Interviewer: What is the target, and where is its site?

Designer: It is a transglutaminase-like superfamily protein from Clostridia, or possibly one domain of it. The site spans helices, a short strand and nearby loops. All structures and binding outcomes here are computed rather than measured.

Interviewer: The target sequence is: MKMIQEICNQLKEELLDNGYEYGFFLNGKTYRPDMSEGFDRKFYGRLLAEYRIQNPRDTKKAKVGTCHDIVVLMKAILDEQNIPSKIWLIHNRKHGKFHSVLTFYAENKTIYLELTPQSKKPWYGKELVFDNEQSFISEYSKDGCEVIEITSDVVIGEAPMFVLSRMEQ

The starting nanobody, numbered sequentially along its chain, is: EVQLVESGGGLVQAGGSLRLSCAASGFTFSDYAMYWYRQAPGKQRVVVASISTVDITAYSNSVKGRFTISRDNAKNTVYLQMNSLKPEDTAVYYCARLKTGGNYYKLHWGQGTQVTVSS

The predicted pose of the binder on its target:
Amino acid sequence: MKMIQEICNQLKEELLDNGYEYGFFLNGKTYRPDMSEGFDRKFYGRLLAEYRIQNPRDTKKAKVGTCHDIVVLMKAILDEQNIPSKIWLIHNRKHGKFHSVLTFYAENKTIYLELTPQSKKPWYGKELVFDNEQSFISEYSKDGCEVIEITSDVVIGEAPMFVLSRMEQ
Amino acid sequence: EVQLVESGGGLVQAGGSLRLSCAASGFTFSDYAMYWYRQAPGKQRVVVASISTVDITAYSNSVKGRFTISRDNAKNTVYLQMNSLKPEDTAVYYCARLKTGGNYYKLHWGQGTQVTVSS
Repeated sequence: MKMIQEICNQLKEELLDNGYEYGFFLNGKTYRPDMSEGFDRKFYGRLLAEYRIQNPRDTKKAKVGTCHDIVVLMKAILDEQNIPSKIWLIHNRKHGKFHSVLTFYAENKTIYLELTPQSKKPWYGKELVFDNEQSFISEYSKDGCEVIEITSDVVIGEAPMFVLSRMEQ
Repeated sequence: EVQLVESGGGLVQAGGSLRLSCAASGFTFSDYAMYWYRQAPGKQRVVVASISTVDITAYSNSVKGRFTISRDNAKNTVYLQMNSLKPEDTAVYYCARLKTGGNYYKLHWGQGTQVTVSS
């Protein structure tokens, strides 16, 4: 667990301690939802129309990202250290919601650390350690949720096709 | 009202090519990302390609290297050039634009154009 804690502390130092906010960066401009009114229809309409998955350098410079951008940045940090990781889409089919998360693998454990800015999840900023990957998948497949590995589907500069392909019609 | 009208579908042999067009009206075309979706028989409608307001493109893995999305804002038209067609590309192809002000997973759809690729 000592190596896991060191890895998690590095990720938290970058993503919790540097003022990252939820939103996106496009053409020199930052877009953020108005969280005071709950669901911001204008922001999410713009997100689906214009958003492309951000380069980690731009996410770090702007200090703004969606769940997709945060997991891409986390993966870039982990890849530089040769730490294995995967990106997953959690699709709540009942509520039509999507969330991207990352697992990394160390000390024969599967680690999930939620760092998407302004998350309301009770485990935000706390590493969750699973005995294996199947335990992680089983935990997040509850309540009509689908857990899909999307590591190879996440492409910097492209729309999140893995979301667009799963939109209900 | 928003209208999206697809054309250019048809029957083609495997290895062949088709070019689809989608004529748009009723909105400021240059302000919107545009999408091509397809629906194979008995399957859900899935995204094939997208193009942003600044011509950044994206493709599903099944069509990368074979299909090219483009747009002509002067003609309010989005295109899909489909090369090296395979029988599994057989589907109704739909042009789409995001709805404004509603649920952000809602789309305006065209009528669709049938593409049939024979073996």

Each round edits the template, the best design so far. What do V54I and G102I do?

Designer: Predicted affinity decreases. Binder Val54 in CDR2 has no stable partner, while Gly102 in CDR3 grazes target Phe39 and Arg41. The variant cannot be placed reliably, so crowding at 102 is only a guess.

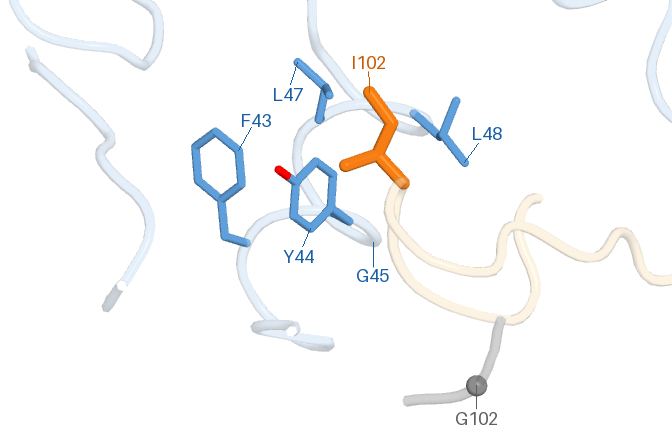
G102I overlaid on the template's pose near target Tyr44 and Gly45, with the old residue gray, the new orange and the target blue. Each close-up shows one of several predicted models, with close polar atoms joined by dashes; some don't hold up in repeat predictions, and the text doesn't count them.

Interviewer: What about Y35N with Y105Q?

Designer: The pair is predicted to bind worse. Binder Tyr35 in CDR1 brushes target Leu48, Ala49 and Leu164, and Tyr105 in CDR3 rests against target Leu48, Phe98, Val163 and Met167. Removing both rings may cost packing, though the new pose is uncertain.

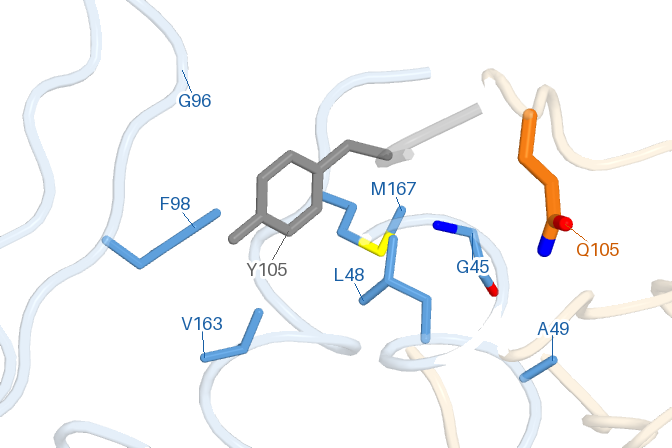
Y105Q overlaid on the template's pose near target Leu48, Phe98 and Met167.

Interviewer: And Y105F alone?

Designer: Predicted affinity is about the same, and the template stays. The ring keeps target Leu48 and Met167 while trading Phe98 and Val163 for Phe39 and Tyr44, suggesting that the hydroxyl is dispensable.

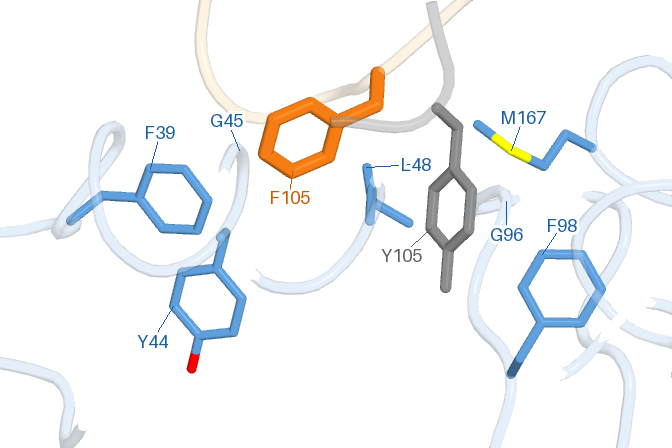
Y105F among target Phe39, Tyr44, Leu48 and Met167.

Interviewer: How do Y35R and S50M fare?

Designer: They come out behind in the prediction, with no dependable pose. Arginine puts a charge where binder Tyr35 meets nonpolar side chains, and methionine enlarges CDR2's Ser50, which has no steady partner. Either could be responsible.

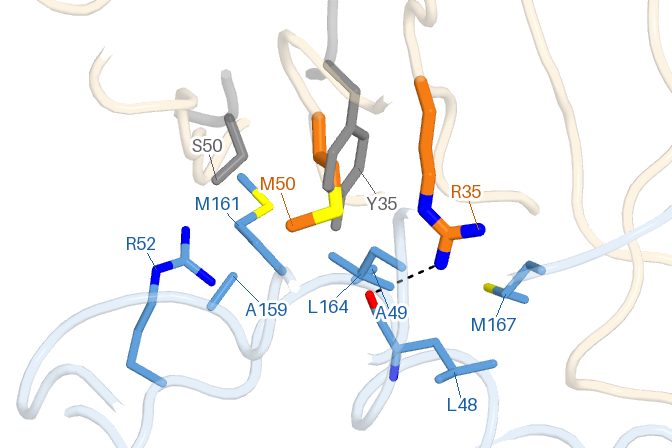
Y35R and S50M near target Leu48, Ala49, Met161 and Leu164.

Interviewer: What does S52E do?

Designer: It is expected to reduce affinity. This CDR2 serine makes no consistent contact in the template, and the variant's placement is unclear, so contacts don't explain the loss.

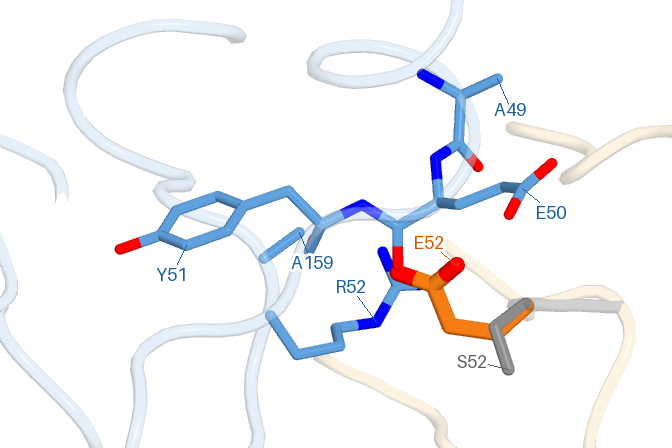
S52E overlaid on the template's pose near target Ala49, Glu50 and Arg52.

Interviewer: And Y35H?

Designer: Predicted affinity falls, and no reliable pose emerges. Histidine is smaller and more polar than tyrosine, so the light contacts with target Leu48, Ala49 and Leu164 may matter more than they appear to.

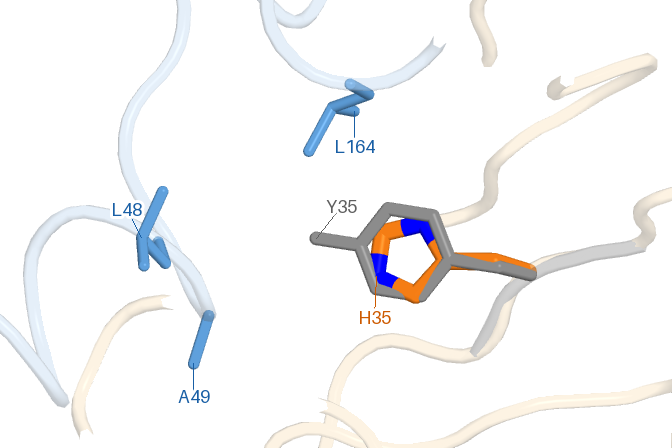
Y35H overlaid on the template's pose near target Leu48, Ala49 and Leu164.

Interviewer: What about S50F with Y59K, both in CDR2?

Designer: That variant is predicted to bind worse. Binder Ser50 has no regular contact, and Tyr59 only skims target Met161. Without a trustworthy pose, neither the added bulk nor the added charge can be singled out.

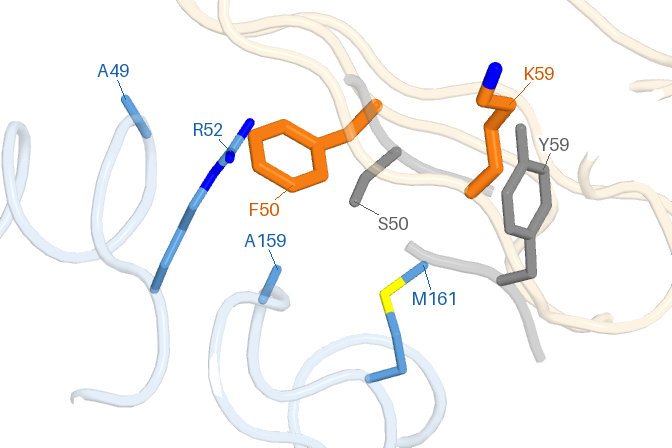
S50F and Y59K near target Ala49, Arg52, Ala159 and Met161.

Interviewer: And A33F with L107Y?

Designer: Together they are expected to reduce affinity. Binder Ala33 in CDR1 sits against target Ala49, and Leu107 in CDR3 against target Met167. Larger rings might overfill either spot, but the variant's pose is unresolved.

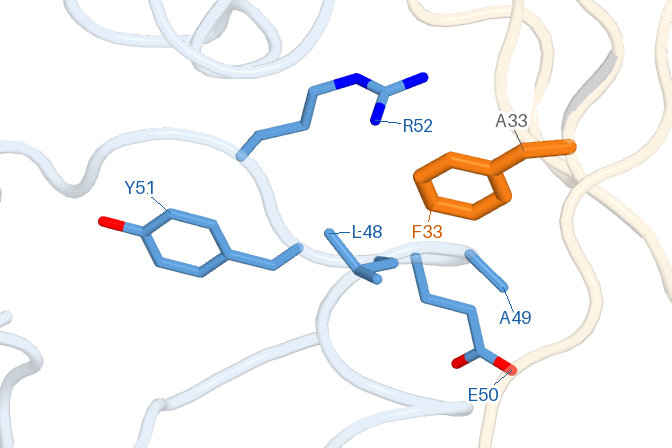
A33F overlaid on the template's pose near target Leu48, Ala49 and Glu50.

Interviewer: What happens with Y104I and Y105V?

Designer: They come out roughly level in the prediction, so the template stays. Branched side chains replace two CDR3 rings: Tyr104, against target Phe39 and Tyr44, and Tyr105, in the neighbouring nonpolar patch. The rings may be replaceable, though the variant has no convincing pose.

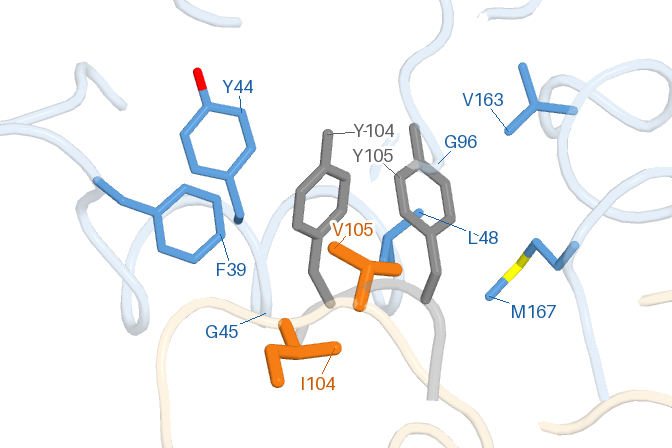
Y104I and Y105V overlaid on the template's pose near target Phe39, Tyr44, Leu48 and Met167.

Interviewer: And V54R with Y104I?

Designer: Predicted affinity increases greatly, and both edits enter the template. Where valine had no partner, binder Arg54 forms a salt bridge with target Glu50 and a hydrogen bond to target Tyr31, despite the like charge of target Arg46 nearby. Binder Ile104 keeps target Phe39 and Tyr44 and adds Leu48. In the binder's framework, Val46 and the Val47 backbone gain contacts with target Ser165. Charge pairing and nonpolar fit may both help, but neither edit is isolated.

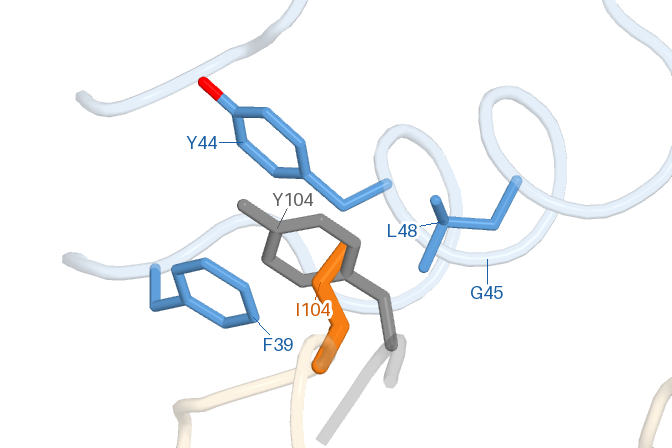
Y104I beside target Phe39, Tyr44 and Leu48.

Interviewer: What do S52F and G102A do?

Designer: They are predicted to bind far worse. In this template, binder Ser52 lies against target Ala49 and hydrogen-bonds to Glu50, while binder Gly102 grazes target Phe39. Phenylalanine cannot make that bond, and alanine restricts the backbone. Either might explain why no clear pose remains.

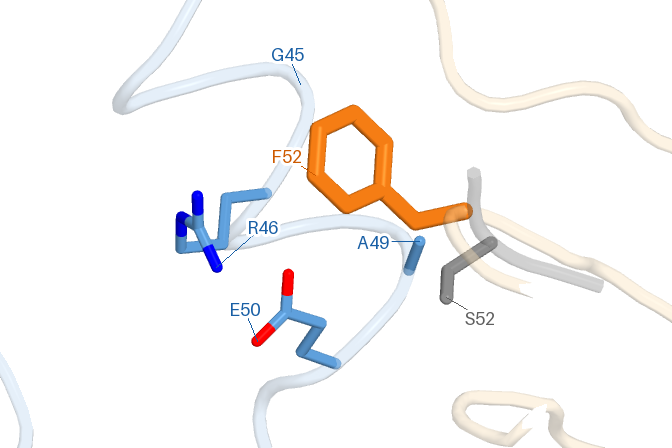
S52F near target Arg46, Ala49 and Glu50.

Interviewer: How about I56S?

Designer: Predicted affinity decreases. This CDR2 position trades packing against target Glu50 for a hydrogen bond to target Arg52. Binder Leu107 gains a backbone bond to target Glu168, but binder Ser52 loses its bond to Glu50, and framework Trp109 leaves target Gln169. The new bonds apparently don't cover the losses.

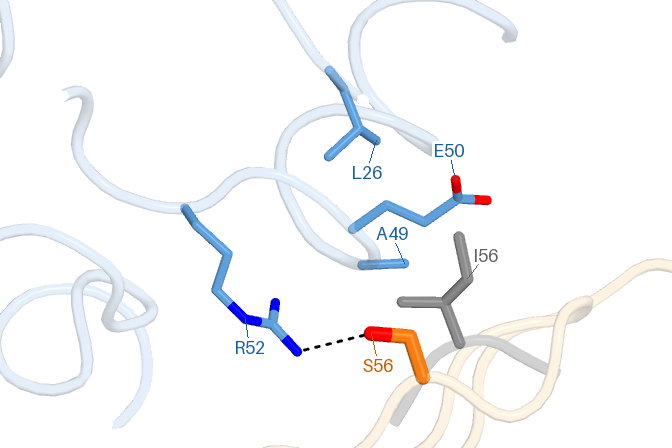
I56S near target Glu50 and Arg52.

Interviewer: And G102D with K106G, in CDR3?

Designer: The pair comes out behind in the prediction. Binder Asp102 finds no steady partner, and Gly106 keeps only target Glu168 from lysine's light contacts, which included Arg93 and Gln169. Binder Ile104 also loses target Leu48, although new packing appears at target Arg41 and Lys97. The loop seems to shift unfavorably.

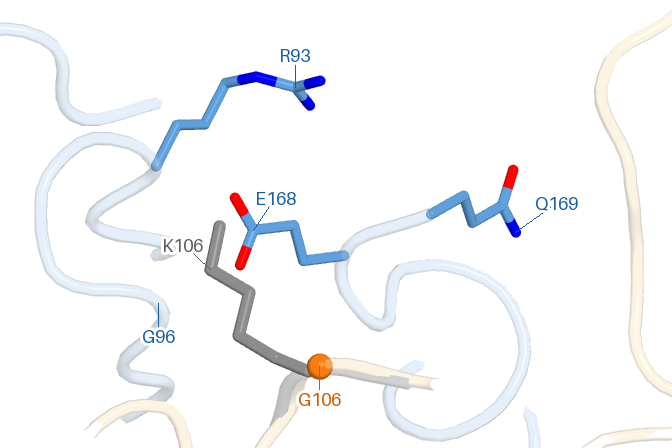
K106G near target Arg93, Gly96, Glu168 and Gln169.

Interviewer: What does T53R do?

Designer: It is expected to reduce affinity. Binder Thr53 in CDR2 lightly touches target Glu50, yet arginine forms no salt bridge or other lasting contact. An opposite charge nearby is apparently not enough.

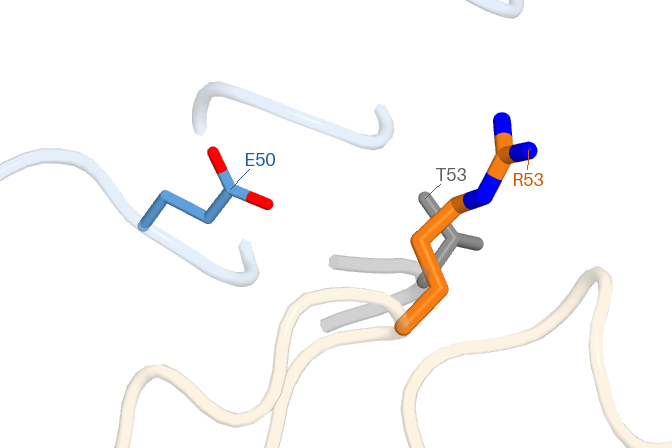
T53R near target Glu50.

Interviewer: And Y105N?

Designer: It is predicted to bind far better and joins the template. Asparagine gives up tyrosine's contacts with target Leu48 and Val163, keeps Phe98 and Met167, and hydrogen-bonds to Tyr44 and the Gly96 backbone. Its short amide plausibly fits polar partners that the ring does not. Elsewhere, binder Asp31 and Tyr32 engage target Lys42, and binder Tyr35 settles against target Leu164. Binder Arg54 is no longer close to target Arg46, though binder Ser52 and Leu98 lose some packing.

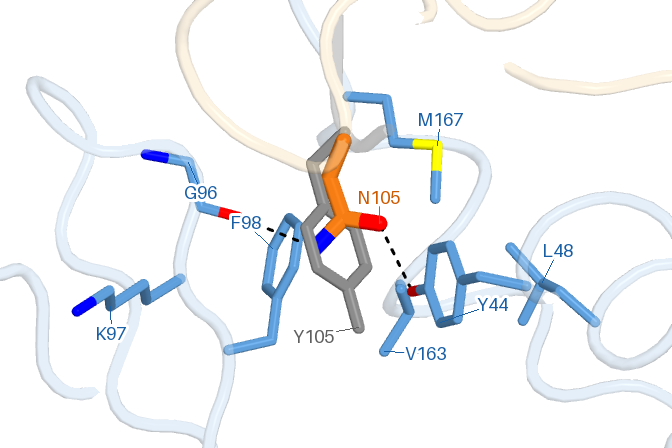
Y105N among target Tyr44, Gly96, Phe98 and Met167.

Interviewer: What about A58L?

Designer: Predicted affinity drops sharply. In CDR2, leucine presses against target Arg52, Ala159 and Met161, which alanine only brushes. Despite other gains, binder Asp31 and Tyr32 lose target Lys42, and binder Tyr35 loses target Leu164. The extra bulk may shift the binder at CDR1's expense.

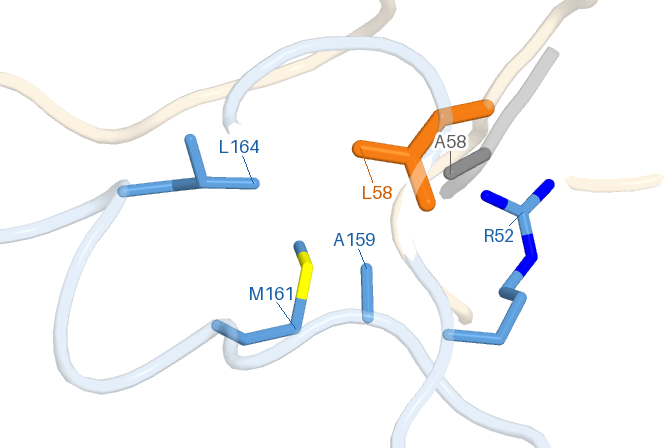
A58L beside target Arg52, Ala159 and Met161.

Interviewer: Which design is best overall?

Designer: The one carrying V54R, Y104I and Y105N. It is predicted to bind far better than the start, with a confidently modelled interface: EVQLVESGGGLVQAGGSLRLSCAASGFTFSDYAMYWYRQAPGKQRVVVASISTRDITAYSNSVKGRFTISRDNAKNTVYLQMNSLKPEDTAVYYCARLKTGGNINKLHWGQGTQVTVSS

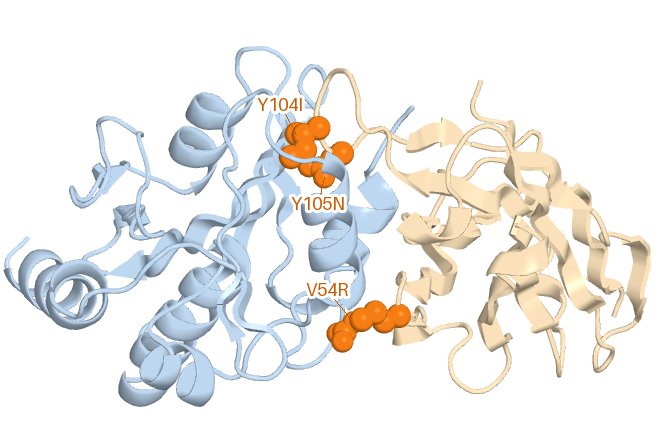
The final complex, with the target pale blue, the binder pale orange and the side chains changed by V54R, Y104I and Y105N as orange spheres.

Interviewer: What does this target want from a binder?

Designer: In CDR3, the predictions favor a nonpolar side chain at 104, against target Phe39 and Tyr44, and a short amide at 105, bonding to target Tyr44 and Gly96. Asn105 has the clearest single-edit support. In CDR2, they favor surrounding target Glu50 with a small hydrogen-bond donor at 52, a positive charge at 54 and a hydrophobic side chain at 56. Binder Asp31 pairs with target Lys42, while binder Tyr35, Tyr37 and Val47 cover the helix around target Leu164.

They disfavor leucine at 58, glutamate at 52, arginine at 53, serine at 56 and polar replacements for Tyr35. Every variant replacing binder Gly102 also falls behind, though always alongside another edit.